# Reviewing a nanobody against CheA

The target is the chemotaxis histidine kinase CheA from Rhodobacterales, and the sequence used here may represent just one of its domains. The binder is a nanobody (VHH) of 117 residues.

Target sequence: MIEHQKDLSYDDRIAQVRKRFIHTLKDRLDDVLNVVQGEPESSGGETHVRKVHRLLHDMSGNAAMLELDTIEQIVRKGVDIAEHVDTTGADLTQTQITALEAIIQDAHAAAAQLREHYSTL

Starting nanobody: QVQLQESGGGLVEAGGSLRLSCLGSGLSASYYAGGWFRQAPGKEREFVASISGSGGETNYADSVKGRFTISRDNAKNTVYLQMSSLKPEDTAVYYCAGHGYPRKLVWGQGTQVTVSS

Modelled complex:
């Protein structure tokens, strides 16, 4: 009787999609951190800053679609930094790198809390 | 402001296929994160699929995984939903969604998909 589709909430139905996305967050945050801390270089026709921007923007967009507001809000701060730098044609400054590192660390902490929450669902 | 327009809905037999399109216009349409949701009469809206702005990441509801494919063509500012192996349970109004500023989802007006048995 608990298997009636009509009784499932939206959150129950989307939980597995959210869980799968949340499971990828650690690796994706590690990837963007590696790019932030790496040497500026072109890769696949994009600049270092553009790659940082793209990785953060994709993460933010997927979080938004899955209504994972905490992750979206934290990562959006990094998108704003990278977008600004990318549009000016500059490289990241050390101050901006330090800010991005702090944002990525905050996102890691939020992702860990989400993994814990969604492990009981 | 992003504005979204769905197309491609219609009547199709069970087991058939349809391709929905979502044309984005307005501000930075080329990099909006895109998604599809659906709502049958008397039911809650439900997530169907999403795709990142670059197209590198996709997510699917379990009920459509393996049958539906989301994709995008950023040169045309369009997100697609290719639906295959359609079932009567897929009958719904399909809405595309975009990641708008300041973070709220922006919705299209919807396109009807009806799957007959």
């Amino acid at each position: 009787m608990i298997e009636h589709q009509k009784d499932l909430s939206y959150d129950d139905r989307i939980a597995q999609v959210r869980k799968r996305f949340i499971h990828t967050l650690k690796d994706r945050l590690d990837d963007v951190l590696n790019v932030v801390q790496g040497e500026p270089e072109s890769s696949g026709g994009e600049t270092h800053v553009r790659k940082v921007h793209r990785l953060l923007h994709d993460m933010s967009g997927n979080a938004a679609m899955l209504e994972l507001d905490t992750i979206e809000q934290i990562v959006r701060k990094g998108v704003d930094i990278a977008e600004h730098v990318d549009t000016t044609g500059a490289d990241l400054t050390q101050t901006q790198i330090t800010a991005l590192e702090a944002i990525i660390q905050d996102a890691h902490a939020a992702a860990a809390q989400l993994r814990e929450h969604y492990s009981t669902l | 402001q992003v504005q979204l327009q769905e197309s491609g809905g219609g009547l199709v037999e069970a087991g058939g296929s349809l391709r929905l399109s979502c044309l984005g216009s307005g501000l930075s349409a080329s990099y909006y994160a895109g998604g599809w949701f659906r709502q049958a009469p008397g039911k809650e809206r439900e997530f169907v699929a999403s795709i990142s702005g670059s197209g590198g990441e996709t997510n699917y509801a379990d009920s459509v995984k393996g049958r539906f494919t989301i994709s995008r063509d950023n040169a045309k500012n369009t997100v697609y939903l290719q639906m295959s192996s359609l079932k009567p349970e897929d009958t719904a109004v399909y809405y595309c969604a975009g990641h708008g500023y300041p973070r709220k989802l922006v919705w299209g007006q919807g396109t009807q998909v009806t799957v007959s048995s």

Residues are numbered sequentially along each chain, not by an antibody numbering scheme. The site is a helical surface drawn from three stretches of the target: Y10 to R28, R50 to L66, and D69 to E83. Small and nonpolar residues such as G61, A64 and M65 lie near its middle, with many charged side chains around them.

All structures and binding effects described here are computed predictions, and none is an experimental finding. Each trial makes one or more substitutions in the current lead, the best design up to that point, and is judged against it.

## The loops along the target's R50 to L66 stretch

Trial 1 makes A33V in CDR1 and R103K in CDR3. According to the prediction, this variant binds the target better than the starting design. V33 rests against the target's G61 and M65, as alanine did, and its extra methyl groups may fill that space more completely. K103 has no lasting contact, whereas the arginine lay along the target's E72 and Q73.

Elsewhere, the binder's Y31 gains a hydrogen bond to the target's R50, its F37 meets M65, and its F47 backbone bonds to Y10. The binder's S52 and S54 give up some contact with D58 and R54. Neither substitution can take the credit alone, and both go forward in the current lead.

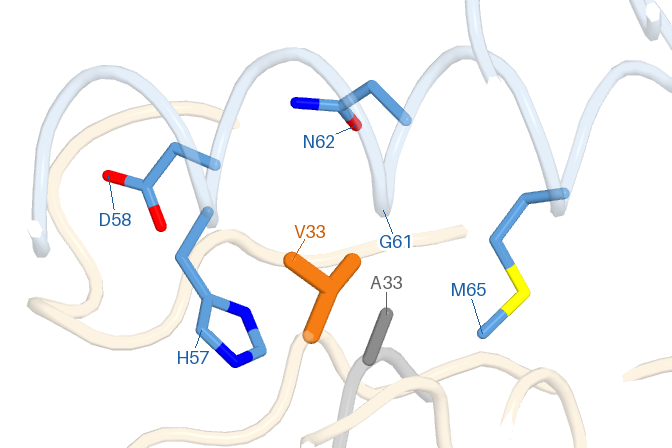
A33V is shown with target residues including G61 and M65, with the old side chain in gray, the new one in orange and the target's residues in blue. These views use one predicted model apiece and draw its polar contacts as dashes; the description keeps to bonds found in a majority of the models.

Trial 2 combines Y31S in CDR1 with L105F in CDR3. The computed result is weaker binding to the target. Serine loses the tyrosine's hydrogen bond to the target's R50 and instead bonds to H57 through its backbone. F105 keeps the leucine's contact with M65 and adds A64, while the binder's H99 trades contact with S60 for E72. Shortening residue 31 is a plausible cause, though this pair cannot establish it. Neither substitution is kept.

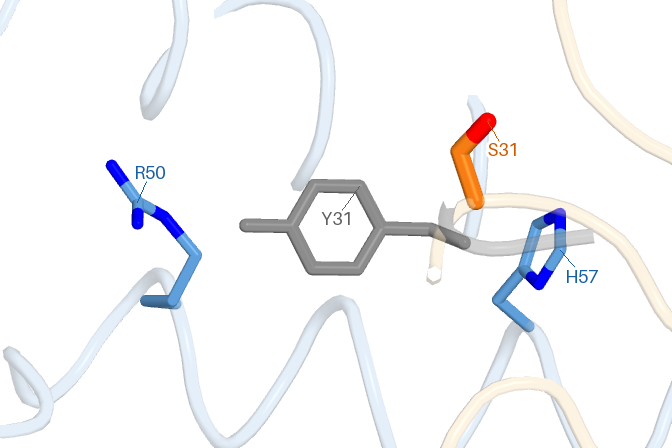
Y31S is shown with the target's R50 and H57.

Trial 3 tests S54N in CDR2. With this substitution, recognition of the target is expected to continue about as before. The serine only grazes the target's D58, and the asparagine only grazes R54. Exchanging small polar residues at such a marginal position probably changes little, and the current lead keeps serine.

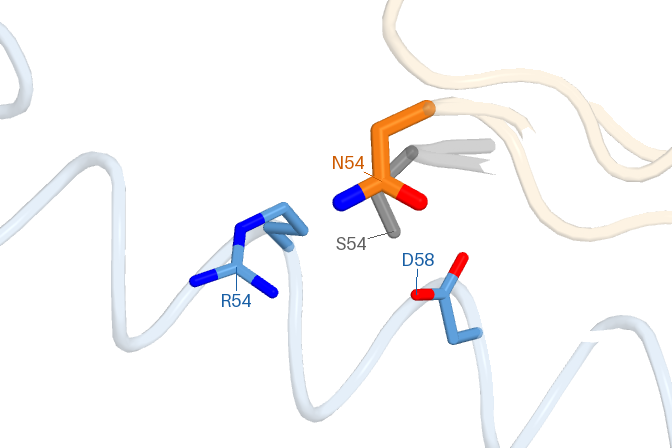
S54N is shown with the target's R54 and D58.

Trial 4 introduces S54E and L105R, and the prediction is for roughly steady binding. E54 forms a salt bridge with the target's R54. R105 exchanges the leucine's nonpolar contact with M65 for a hydrogen bond to the backbone of A64. Meanwhile, the binder's E57 comes close to the like-charged D58, and its H99 loses a hydrogen bond to E72. Gains and losses may cancel, and an exposed salt bridge often earns little because both partners must shed water. The current lead stands.

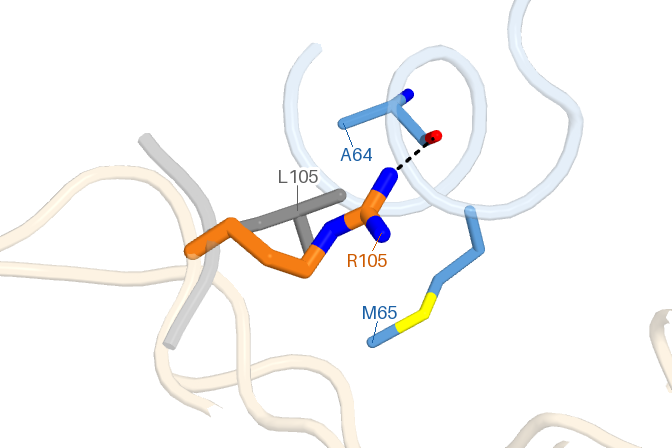
L105R is shown with the target's A64 and M65.

## The surface around R50, H57 and M65

In trial 5, the binder takes on S50P in CDR2 with G98A and Y101H in CDR3. Its modelled engagement with the target is severely impaired. In the current lead, S50 lies against the target's M65, G98 is at the fringe of that methionine, and Y101 touches E83 while its backbone bonds to H57.

The variant cannot be placed reliably, so its contacts offer no explanation. Proline removes a backbone hydrogen bond donor and could distort the strand leading into CDR2, but the other substitutions may also contribute. All three are dropped.

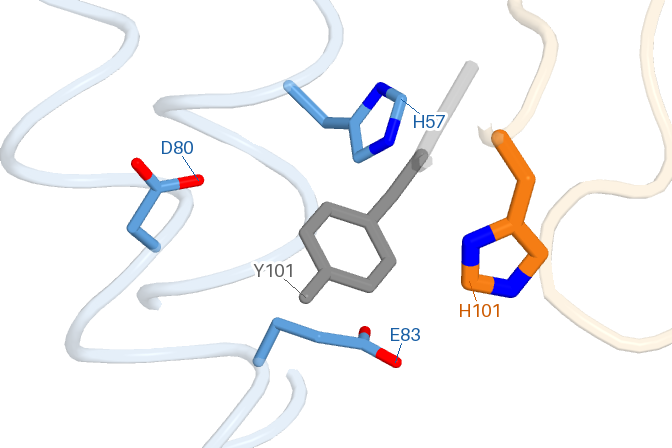
Y101H is shown with the target's H57, D80 and E83, with the variant laid onto the earlier design's pose.

Trial 6 evaluates Y31F alone, and the result is predicted to be a looser binder than the current lead. Phenylalanine keeps the ring but lacks the hydroxyl. The hydrogen bond to the target's R50 disappears, and F31 finds no stable partner. The binder's Y32 gains contact with H57, while its Y101 leaves E83. A ring alone appears insufficient beside this polar part of the target, so tyrosine stays.

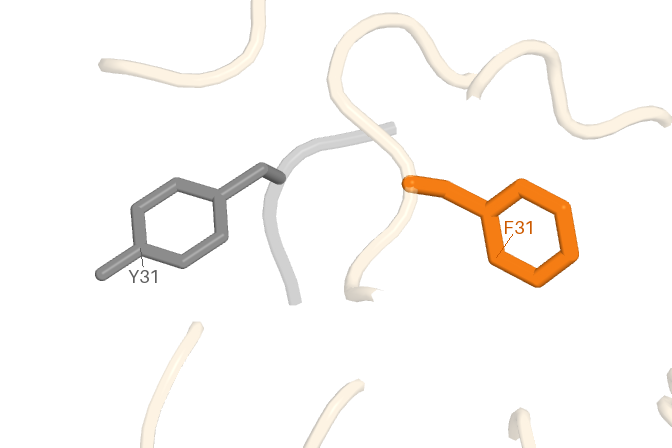
Y31F is shown with the old binder laid onto the new pose, and no target residue is near enough to be drawn.

Trial 7 makes Y31S on its own. The prediction has this variant binding worse than the current lead. Again the bond to the target's R50 gives way to a backbone bond to H57. The binder's H99 gains a hydrogen bond to R76, but its E57 approaches the negative D58.

Y31S is therefore enough to produce a setback without the L105F of trial 2. Taken with Y31F, it suggests that this position needs both reach and a polar tip. Serine is not adopted.

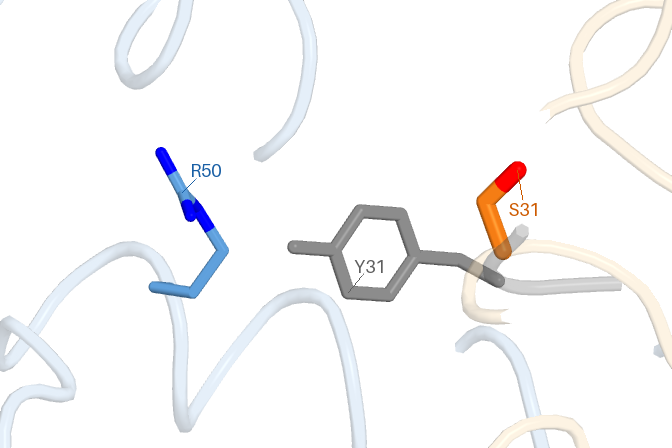
Y31S is shown with the target's R50.

Trial 8 brings together V33Q, S50L and S54Y. Computed binding is far weaker. In the current lead, V33 and S50 both meet the target's M65, V33 also covers G61, and S54 just brushes D58. No dependable arrangement emerges for the variant. Every replacement is larger, so crowding near M65 is a reasonable guess, but no single substitution can be blamed and the set is discarded.

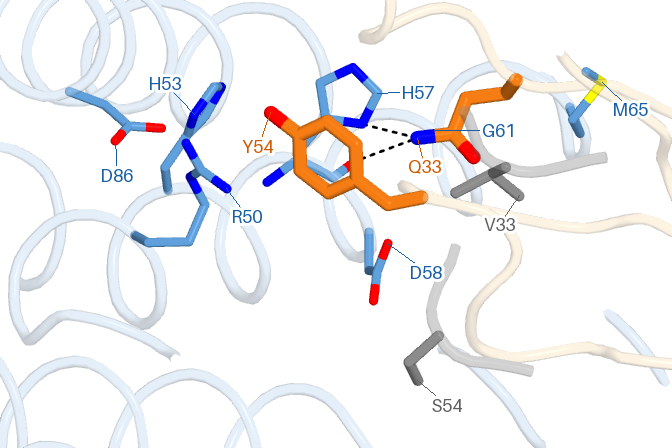
V33Q and S54Y are shown with target residues including H57, D58, G61 and M65.

Trial 9 makes G34N, G53A and L105Y, one in each CDR. Recognition of the target is predicted to deteriorate sharply. Beforehand, G34 has only a glancing contact with the target's M65, L105 rests on it, and the G53 backbone bonds to D58. The variant's position on the target is too uncertain to interpret. Glycine permits backbone angles that alanine disfavors, so G53A might disturb the CDR2 turn, but this is not tested separately. The current lead is unchanged.

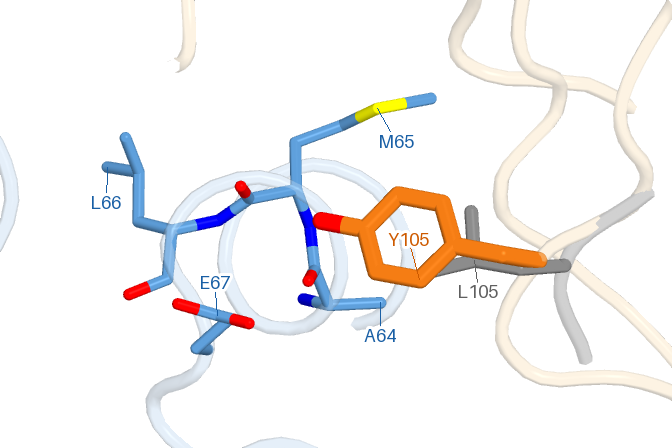
L105Y is shown with the target's A64, M65, L66 and E67, with the variant laid onto the earlier design's pose.

## CDR3 and the surface from H57 to E83

Trial 10 introduces H99Y in CDR3, and what the model shows is tighter binding. Histidine lies over the target's S60, G61 and A64 and hydrogen bonds to E72. Tyrosine retains all of this and extends its close contact to H57 and E72. The binder's K103 also reaches V79 and forms a salt bridge with E83.

Small residues on a helix leave a shallow surface that an aromatic ring can cover. Tyrosine probably suits this one because it spans more of it while offering a hydroxyl to the polar rim. The gain belongs to this single substitution, and Y99 joins the current lead.

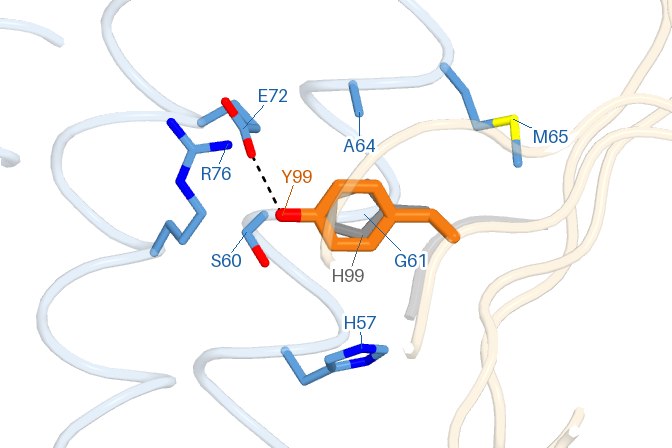
H99Y is shown with target residues including H57, S60, G61, A64 and E72.

In trial 11, the binder takes on V33A and Y101E, and its predicted engagement is impaired. A33 still touches the target's G61 but loses M65. E101 makes no sustained contact, where the tyrosine lightly touched E83. The binder's F47 also leaves M65, and its S50 loses a hydrogen bond to N62 as its E57 gains one.

Thinner coverage of M65 would fit trial 1, but a glutamate near the target's acidic D80 and E83 could also be costly. The two effects are not separated, and V33 and Y101 remain.

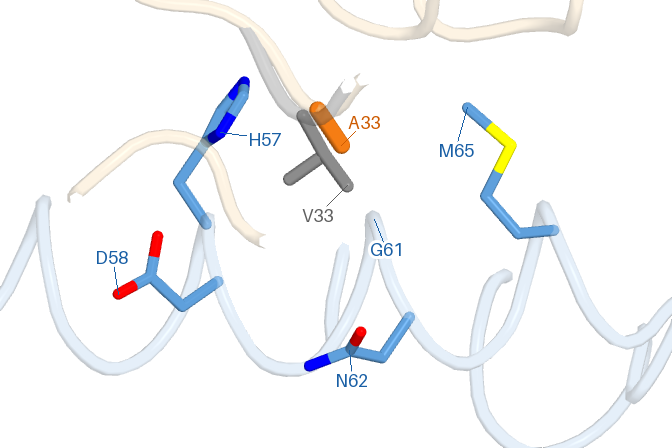
V33A is shown with target residues including G61, N62 and M65.

Trial 12 evaluates V33P, E57A and Y99F together, giving a much looser binder in the prediction. The variant has no trustworthy placement, so only the former contacts can guide us. Proline could deform CDR1 where it meets the target's G61 and M65. Alanine cannot keep the salt bridge from the binder's E57 to R28, and phenylalanine lacks the hydroxyl available to bond with E72. Their shares of the loss are unknown, and none is kept.

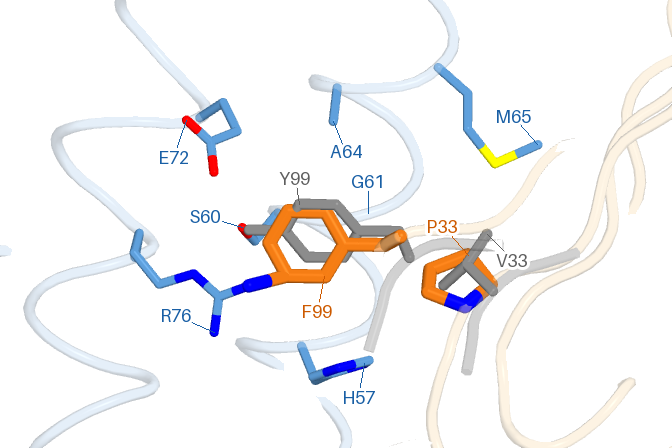
Y99F and V33P are shown with target residues including G61, A64, M65 and E72.

Trial 13 tests P102D in CDR3. According to the prediction, the variant binds about as well as the current lead. Neither proline nor aspartate holds a contact with the target, which probably explains the tolerance. The binder's Y101 settles against H53 and H57, and its E57 against R28, without a clear benefit. Proline stays.

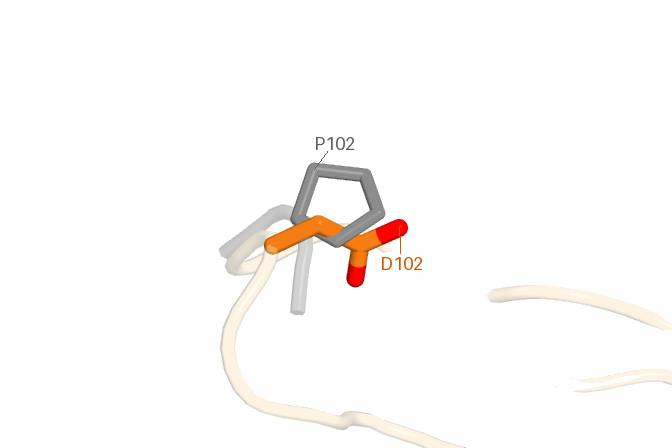
P102D is shown with no target residue close enough to be drawn.

## CDR2, CDR1 and the margins of M65

Trial 14 combines G34M in CDR1 with S54D and E57F in CDR2. The computed outcome is tighter binding. M34 only skims the target's M65, as glycine did, and D54 has no regular partner, like the serine before it. The clearest change is at binder position 57, where the salt bridge to R28 gives way to a ring lying against F21, T24 and N62.

The binder's V33 gains contact with D58 and N62, and its Y32 with H57. Its S50 and N59 lose hydrogen bonds to N62, and its K103 leaves R76. Burying a ring beside F21 may be worth more than an exposed charge pair, but E57F is not isolated, so the gain belongs to the set. All three substitutions enter the current lead.

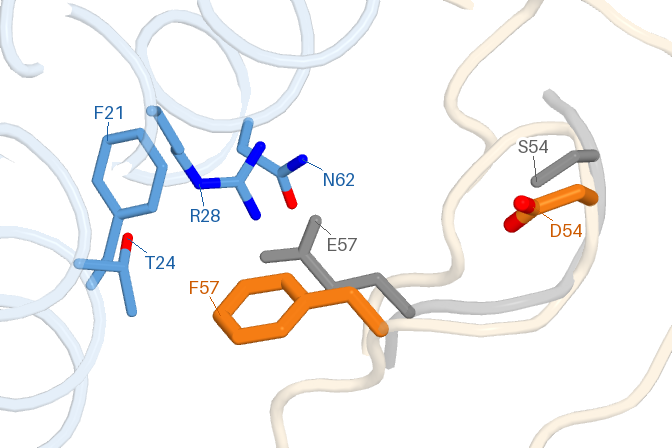
E57F and S54D are shown with the target's F21, T24, R28 and N62.

Trial 15 makes G98N in CDR3. Recognition of the target should, by the prediction, remain much the same. Asparagine stays at the fringe of the target's M65, as glycine does, and the binder's V33 loses contact with N62. The added amide appears to find nothing useful on the target, and glycine is retained.

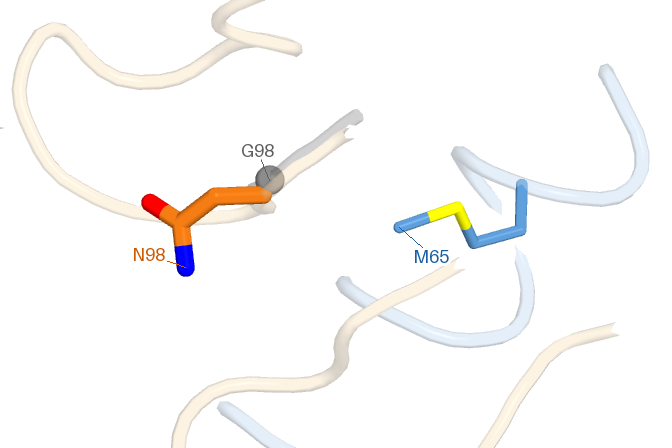
G98N is shown with the target's M65.

Trial 16 introduces G98L, and modelled binding holds about steady. Even leucine hardly reaches the target's M65. The binder's Y31 gains contact with H57 and its N59 bonds to N62, while its K104 leaves E72. Since polar and nonpolar replacements fare alike, this side chain probably points largely away from the interface. The current lead keeps G98.

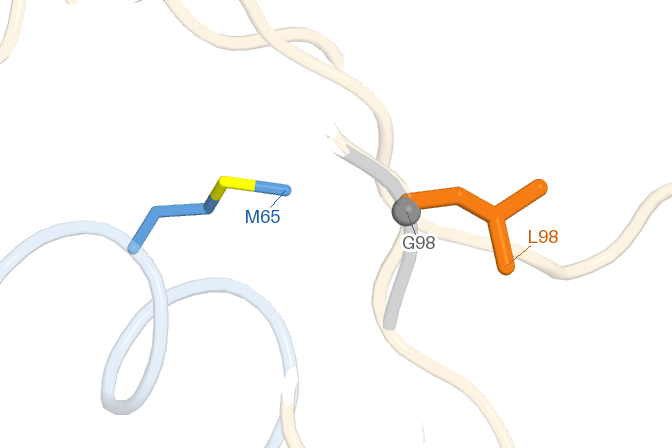
G98L is shown with the target's M65.

In trial 17, the binder takes on S52L in CDR2, and its engagement with the target is predicted to be greatly impaired. S52 hydrogen bonds to the target's D58 and N62, while the leucine variant finds no convincing way to sit on the target. Leucine has no hydroxyl and is much bulkier, so it probably both removes those bonds and crowds their polar partners. This large loss traces to one substitution, and serine stays.

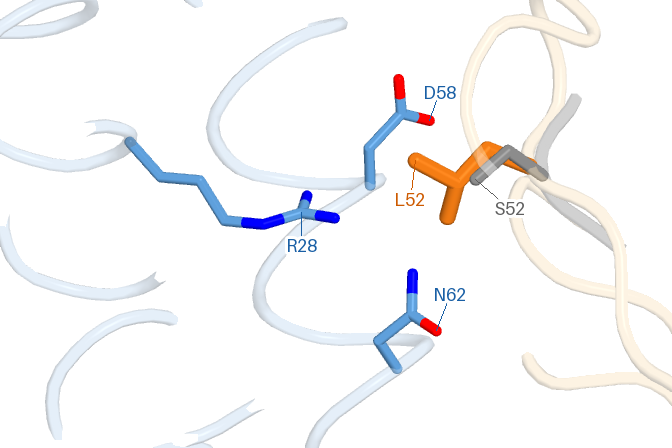
S52L is shown with the target's R28, D58 and N62.

Trial 18 evaluates Y31R, and the result is predicted to be about as tight a binder as the current lead. Y31 hydrogen bonds to the target's R50, including its backbone, and lies along R50, H53 and R54. Arginine gives up those contacts and brings a like charge near R50, but it keeps the backbone bond to H57 and forms a salt bridge with D86. The binder's N59 also bonds to N62.

The new salt bridge may offset the losses. Unlike the serine and phenylalanine tried in an earlier lead, arginine has both length and a polar end. It brings no clear gain, so tyrosine remains.

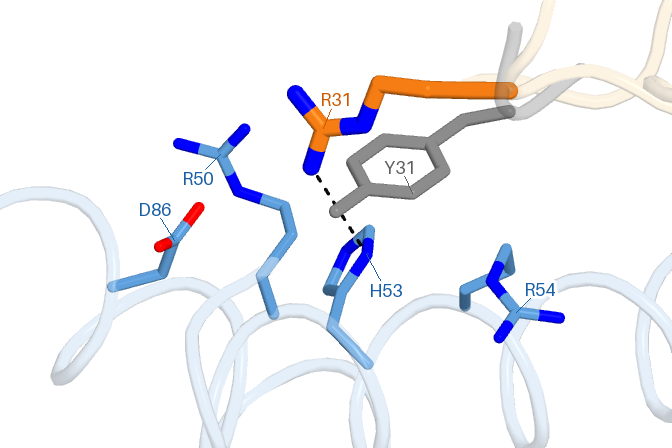
Y31R is shown with the target's R50, H53, R54 and D86.

## The assembled interface

The best design overall comes from trial 14 and carries A33V, G34M, S54D, E57F, H99Y and R103K. It is predicted to bind far better than the starting nanobody, and its interface is modelled with confidence.

Final sequence: QVQLQESGGGLVEAGGSLRLSCLGSGLSASYYVMGWFRQAPGKEREFVASISGDGGFTNYADSVKGRFTISRDNAKNTVYLQMSSLKPEDTAVYYCAGYGYPKKLVWGQGTQVTVSS

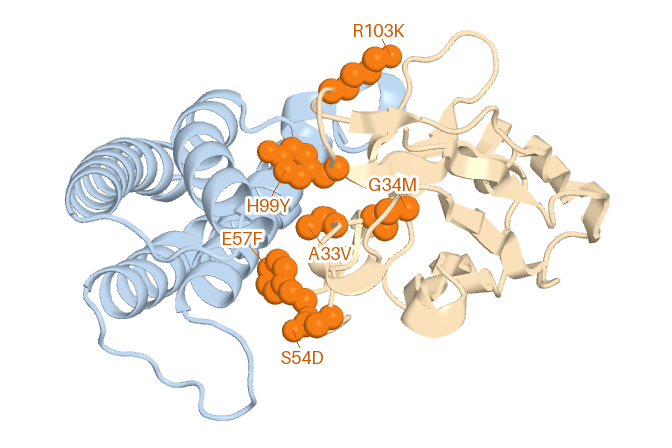
The whole final complex is shown with the target in pale blue, the binder in pale orange and the side chains that differ from the start as orange spheres.

## What this target wants from a binder

The predictions favor a close, mostly nonpolar enclosure of the target's M65, supplied by the binder's V33, F37, F47, S50, A97 and L105. The framework extends this surface, with F47 against I14, V17 and L66 and E46 paired with R13, although no trial varies those binder residues.

Around that center, they favor tyrosine at binder position 99, covering S60, G61 and A64 and hydrogen bonding to S60, E72 and R76. Position 52 is best left as a small hydrogen-bonding serine facing D58 and N62. Position 31 appears to need a long side chain with a polar end near R50, either tyrosine or, in the later lead, arginine. Valine at 33 and phenylalanine at 57, the latter against F21 and T24, are also favored, though each is supported only in combination with other substitutions.

The predictions argue directly against leucine at 52 and against serine or phenylalanine at 31. Proline or larger residues at 33 and 50, and alanine at 53, deserve caution because they occur in combinations that fare very poorly. Positions 54, 98 and 102 tolerate some variation, but changing them alone brings no predicted gain in the trials made here.